Editing a minibinder against a MazG catalytic core domain

The target is the NTP pyrophosphohydrolase MazG putative catalytic core domain-containing protein from Bacillota.

Target sequence: MEINEIYKQAIETYGKDAQLKMAIEEMAELTQAICKSFRGKDNTDNIVEEIADVEIMLAQLKLIYGIEQYKVDMHKSLKLFRLTQRLNNVDA

Starting binder sequence: NGGGVMTPEQEKAVNDAVRALLRVELGPEPDEEAEEAAEDQLLDAIKDAPVDSEKLLEIRVRYAPEVNAELNQ

Backbone model:
Amino acid sequence: MEINEIYKQAIETYGKDAQLKMAIEEMAELTQAICKSFRGKDNTDNIVEEIADVEIMLAQLKLIYGIEQYKVDMHKSLKLFRLTQRLNNVDA
Amino acid sequence: NGGGVMTPEQEKAVNDAVRALLRVELGPEPDEEAEEAAEDQLLDAIKDAPVDSEKLLEIRVRYAPEVNAELNQ
């Protein structure tokens, strides 16, 4: 089964609203994992796990909202280009 | 998208669109109409092309010096 079919089946099985709420929950869990690392504990393994969960949910958001990847890629390339310009202007 | 190789026609269309968008982005004054037109040109070029954000960034970085030189004439 292709990965996109897995995502479509999850959305059909649980419903759009449930998957949107799950996406919010997984983003909050990643946020919590990052916050723990600031409190002086290495939390890298947990952060890796939460990144995977968030990436899965972002893929489902694109399907729920009918977002085609090439539009995300265009915006991402612009934001990354602006970042390179800011980094080139940082005084050493 | 992103894993394959563009045809020469796709590559030209993407490169032309990136250069057009850079002229607006690096230009001296904001121009929302020109920005929207250049964005639409880029979206049309990449819709069915095997490019991702990393390749598009590479092309932007490659052409930025050329566009800056053009704008400073």
């Amino acid at each position: 089964m292709e990965i996109n079919e897995i995502y479509k089946q999850a959305i059909e099985t649980y419903g759009k609203d449930a998957q949107l709420k799950m996406a919010i929950e997984e983003m909050a869990e990643l946020t919590q994992a990052i916050c723990k690392s600031f409190r002086g504990k290495d939390n890298t393994d947990n952060i890796v796990e939460e990144i995977a969960d968030v990436e899965i949910m972002l893929a489902q958001l694109k399907l729920i909202y009918g977002i085609e990847q090439y539009k995300v890629d265009m915006h991402k390339s612009l934001k990354l280009f602006r970042l390179t310009q800011r980094l080139n202007n940082v005084d050493a | 998208n992103g894993g394959g190789v563009m045809t020469p026609e796709q590559e030209k269309a993407v490169n032309d669109a990136v250069r057009a968008l850079l002229r607006v982005e690096l230009g001296p004054e904001p121009d929302e109409e020109a920005e929207e037109a250049a964005e639409d040109q880029l979206l049309d070029a990449i819709k069915d092309a095997p490019v991702d954000s990393e390749k598009l960034l590479e092309i932007r970085v490659r052409y930025a010096p050329e566009v800056n030189a053009e704008l400073n004439q």

Nothing here has been assayed: the structures and all effects on binding are a model's predictions.

The first candidate makes the binder edit E39→Y, and the predicted result is a loss of binding against the reference, meaning the best design so far (here, the starting one). E39, in helix 2, rests against the target's M74. Tyrosine keeps that contact and also reaches the target's H75, where it forms a hydrogen bond. The contacts don't explain the loss, but they do show that a richer interface need not be a better one.

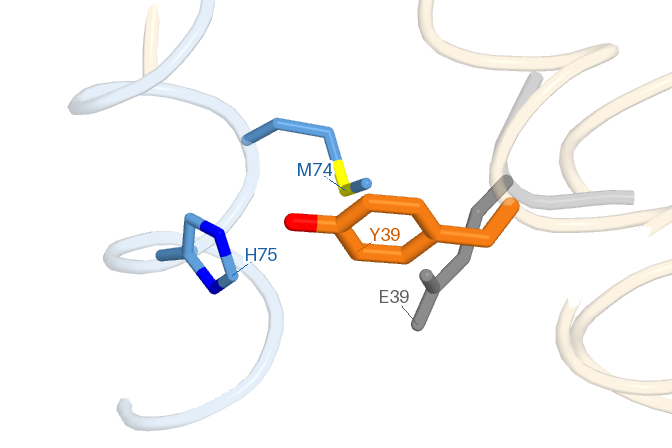
E39→Y beside the target's M74 and H75, with the old side chain in gray, the new one in orange and target residues in blue. Dashes in these pictures mark polar contacts in a single prediction; the text follows the consensus of the predictions, so the two can differ.

Our model estimates that A64→G, in helix 3, diminishes binding. The alanine methyl sits against the target's F81. Glycine hardly reaches that ring, and the binder's L26 loses its own contact with it. Poorer cover of F81 is a likely cause, and glycine also tends to destabilize helices.

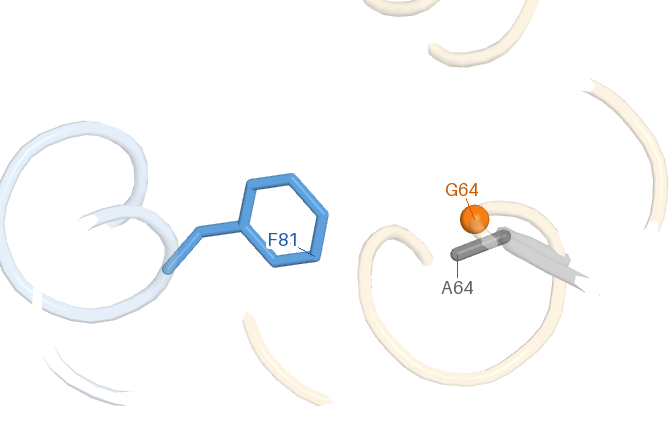
A64→G next to the target's F81.

In the E25→K candidate, predicted recognition of the target is far poorer than in the reference. E25, in helix 1, leans on the target's L78, and with lysine the model cannot place the binder reliably. The target's R82 is nearby, so repulsion between positive charges is a plausible reason.

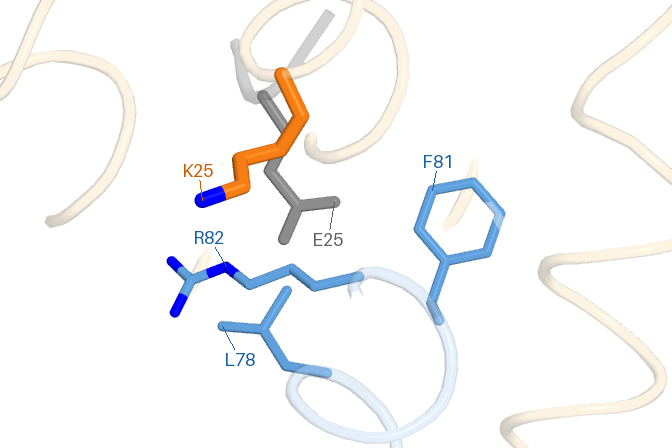
E25→K with the target's L78, F81 and R82.

Were the binder to take on D52→S, the expected result would be weaker binding. D52 lies in the loop before helix 3 and only grazes the target's D73, yet serine leaves the binding pose uncertain. So faint a contact explains little; the aspartate may instead help shape the start of the helix.

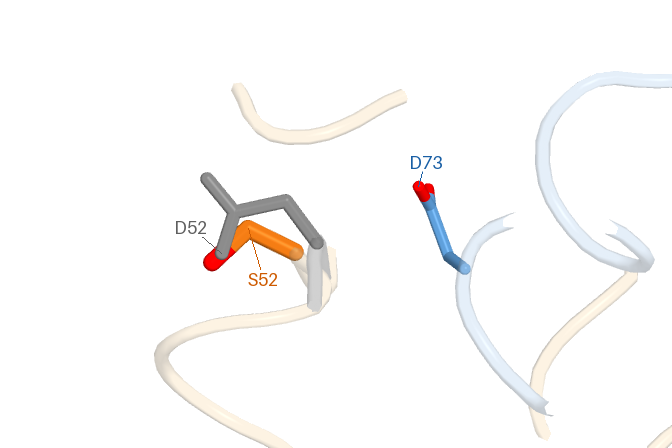
D52→S near the target's D73.

By our model's estimate, L22→Y sharply diminishes binding. L22 presses against the target's F81 from helix 1, and the tyrosine version has no dependable bound structure. The space that holds leucine may be too tight for a larger ring, or too nonpolar for its hydroxyl.

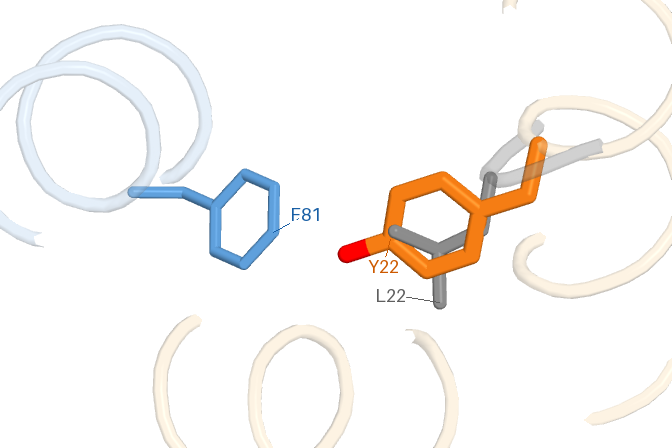
L22→Y beside the target's F81.

With I46→R, computed recognition falls far below the reference. I46, in helix 2, makes hydrophobic contact with the target's Y70 and M74, whereas arginine gives no trustworthy pose. A long, charged side chain probably fits this greasy patch badly, even with the target's acidic D73 nearby.

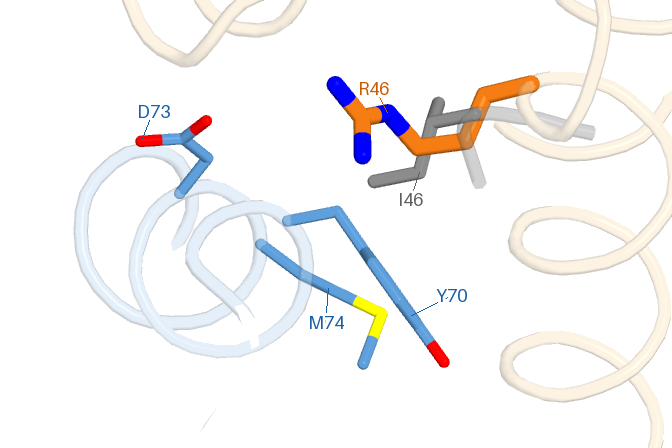
I46→R with the target's Y70, D73 and M74.

Making L56→A would bring a large predicted loss of binding. L56 lies against the target's S77 from helix 3, and with alanine the model no longer settles on a complex. Trimming the side chain likely leaves a hollow at the interface, and may loosen the binder's own core.

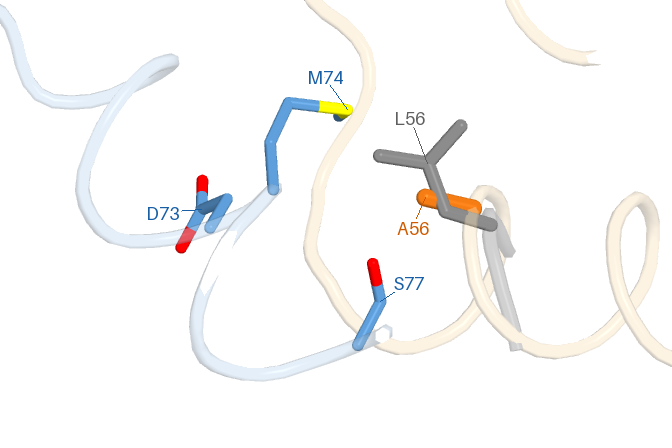
L56→A with the target's D73, M74 and S77.

Our model estimates that E25→L leaves binding about unchanged. Where glutamate rests on the target's L78, leucine just brushes L78 and R82, while the binder's R60 picks up a hydrogen bond to the backbone of the target's M74. Since a neutral residue is tolerated, the trouble with lysine seems to be its positive charge more than the missing acid.

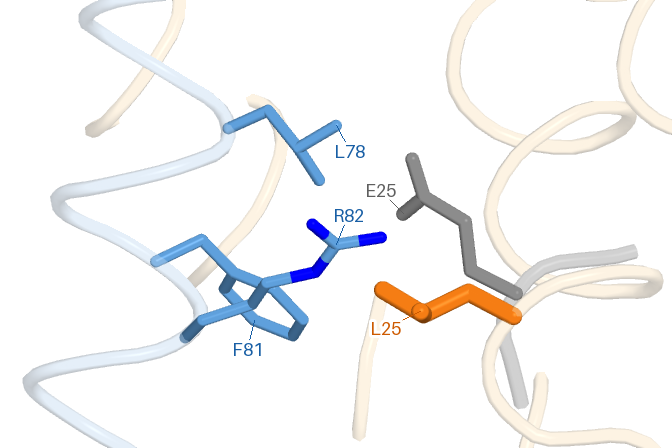
E25→L with the target's L78, F81 and R82.

In the L26→E candidate, modelled recognition roughly equals that of the reference. This helix 1 leucine sits on the target's F81, while glutamate only skims F81 and Q85. Elsewhere, the binder's V61 moves onto F81 and its E25 slips off the target's L78. These shifts may cancel out, and position 26 looks more forgiving than position 22.

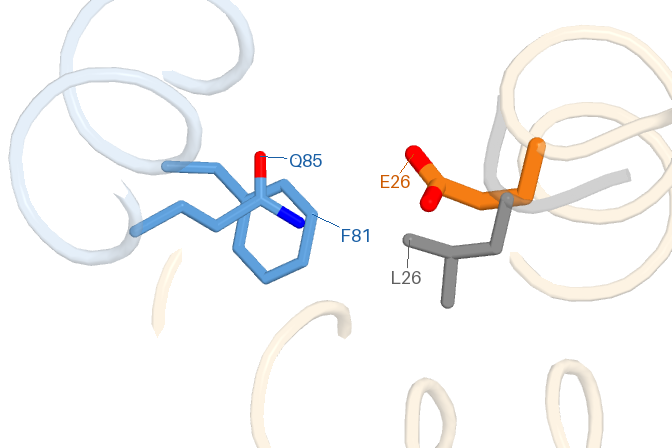
L26→E near the target's F81 and Q85.

Were the binder to adopt N1→T, we would expect essentially no change in binding. Neither residue, at the tip of the N-terminal loop, stays in contact with the target. The starting design is still the reference.

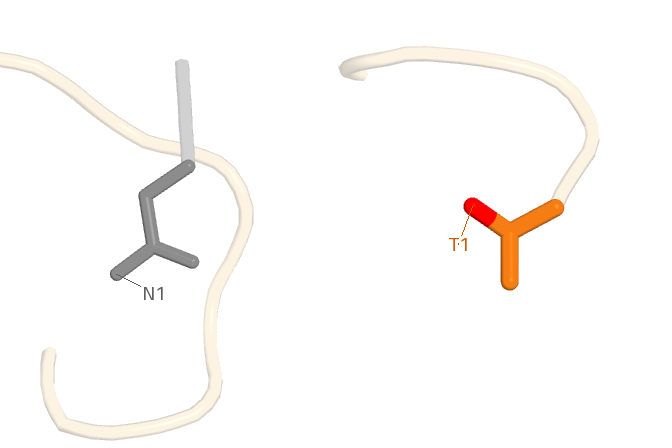
N1→T, with the old binder laid onto the new pose and no target residue close enough to draw.

Our model estimates that E25→D boosts binding. Aspartate gives up glutamate's contact with the target's L78 and forms a salt bridge with R82, so the shorter side chain apparently holds its charge in a better spot. The hydrogen bond from the binder's R60 to the target's M74 backbone appears again, but it came with leucine too and brought no gain, making the salt bridge the likelier cause. This candidate becomes the reference.

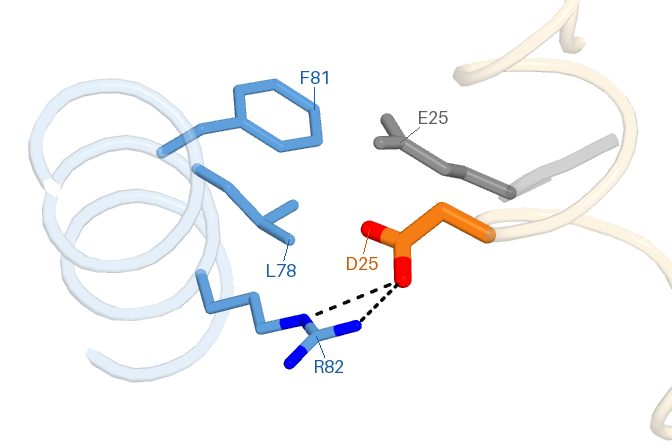
E25→D with the target's L78, F81 and R82.

With R60→M added, predicted recognition is greatly improved over the reference. R60, in helix 3, lies across the target's S77, L78 and F81, and hydrogen bonds to S77 and the M74 backbone. Methionine drops the hydrogen bonds but keeps the packing. The binder's L21 now meets L78, while its L56 loses a contact with the target's D73.

My reading is that those hydrogen bonds do not repay the cost of holding a charge in such nonpolar surroundings, whereas methionine offers a flexible chain without that penalty. The reference now carries both E25→D and R60→M.

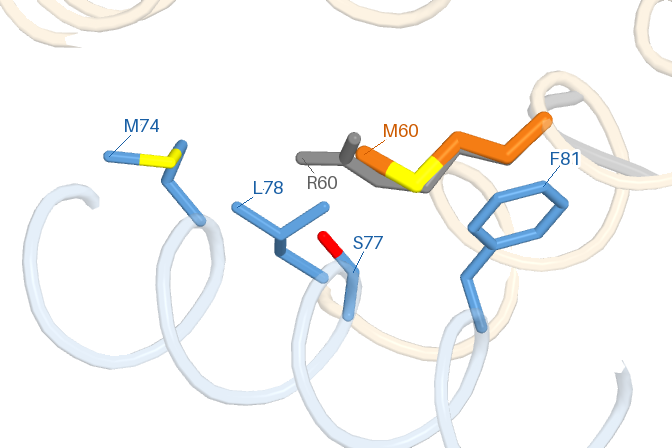
R60→M with the target's M74, S77, L78 and F81.

Introducing Y63→F would make little difference to computed binding. This helix 3 position has no lasting contact with the target as either residue, so the lost hydroxyl has no evident role at the interface.

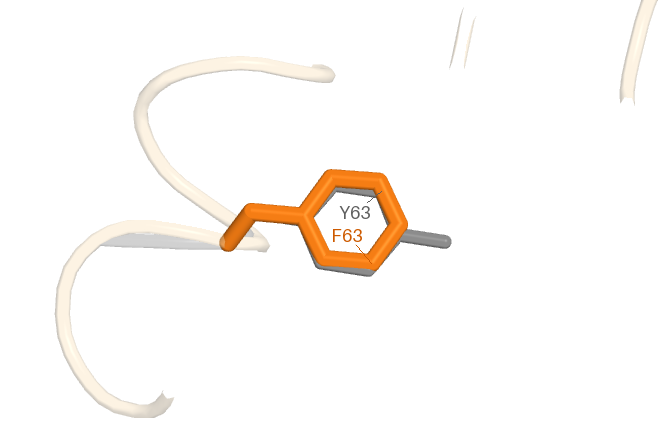
Y63→F, with no target residue close enough to draw.

Our model finds that E58→A does not appreciably change binding. Also in helix 3, both glutamate and alanine stay clear of the target, which probably explains why the charge can go.

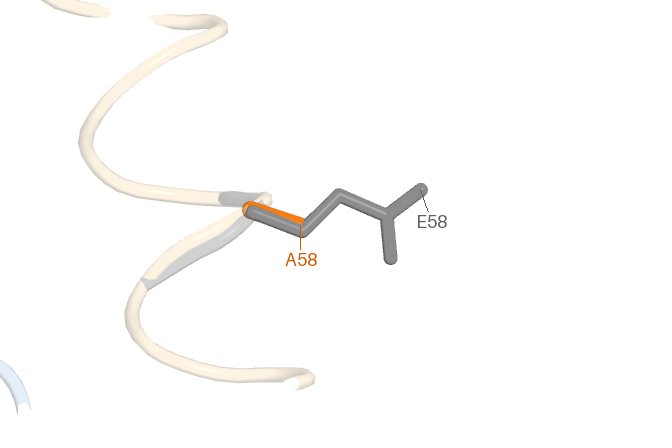
E58→A, with no target residue within drawing range.

In the A64→K candidate, predicted recognition is about level with the reference. Lysine keeps alanine's contact with the target's F81 and extends to Q85, forming a hydrogen bond there. Taken with the glycine result, this suggests that having a side chain against F81 matters, while an extra, probably water-exposed hydrogen bond adds little.

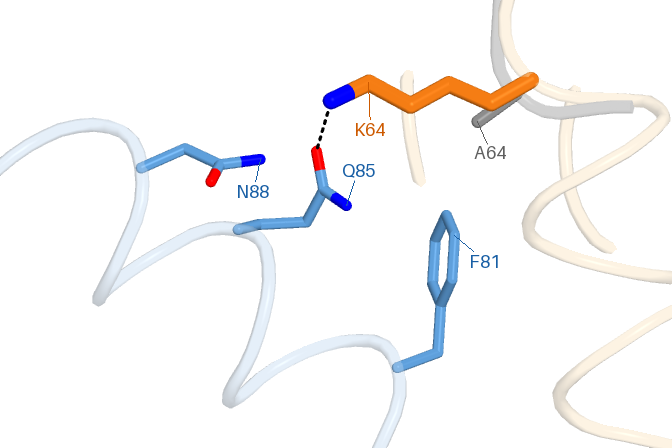
A64→K with the target's F81, Q85 and N88.

Were the binder to take on V61→R, binding would be expected to stay much the same. Valine and arginine alike make only glancing contact from helix 3 with the target's F81 and T84. At this rim of the site, the charge can presumably point into water.

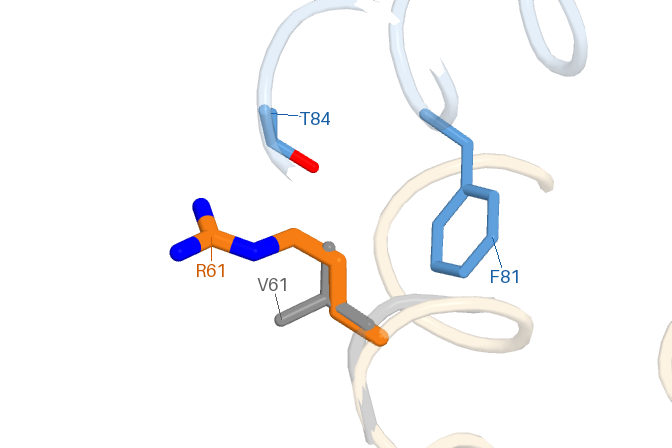
V61→R near the target's F81 and T84.

Our model estimates that L26→M has no real effect on binding. Methionine lies against the target's F81 just as leucine does, so one nonpolar side chain seems simply to stand in for another. The reference keeps its leucine.

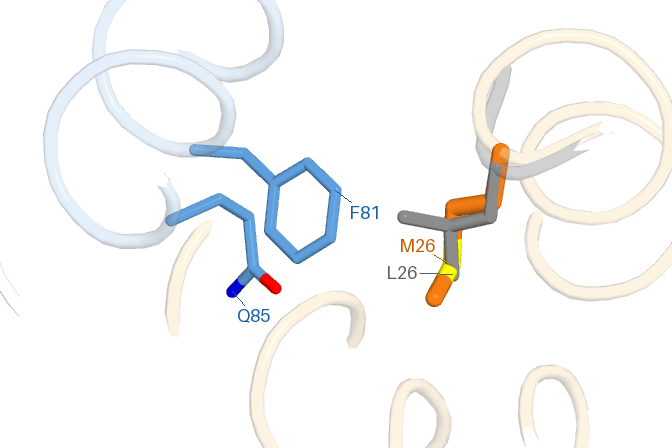
L26→M with the target's F81 and Q85.

The best design overall is the starting binder with E25→D and R60→M. It has a confidently modelled interface and is predicted to bind far better than the start.

Final binder sequence: NGGGVMTPEQEKAVNDAVRALLRVDLGPEPDEEAEEAAEDQLLDAIKDAPVDSEKLLEIMVRYAPEVNAELNQ

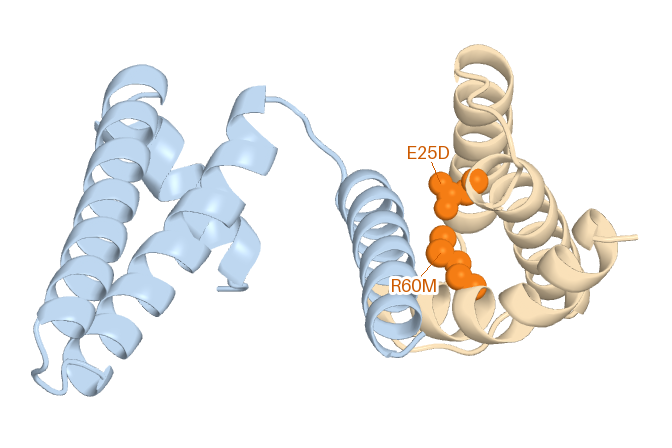
The whole final complex, with the target in pale blue, the binder in pale orange and the side chains that differ from the start as orange spheres.

The predictions favor a mostly nonpolar face laid along the target's helical stretch from Y70 to Q85. At one end, the binder's L43 and I46 cover the target's Y70 and M74, helped by K47 on Y70 and by E39 and L42 on M74. Further along, the binder's L56 meets S77, L21 meets L78, and L22, L26, L57 and A64 gather around F81. Binder position 60 spans S77, L78 and F81, and there uncharged methionine is strongly preferred to arginine.

Beside the target's R82, the predictions favor a well-placed negative charge. Aspartate is the best residue tried at binder position 25, and the unedited E35 also forms a salt bridge with R82 in the final model. Binder positions 1, 26, 58, 61 and 63 tolerate the edits tried without gaining from them.

The model argues most strongly against lysine at binder position 25, arginine at 46, tyrosine at 22 and shrinking L56 to alanine. It also disfavors glycine at 64, serine at 52 and tyrosine at 39. Added hydrogen bonds to the target's H75 or Q85 bring no predicted benefit; what the predictions reward is snug nonpolar cover from Y70 to F81, with an acid paired to R82.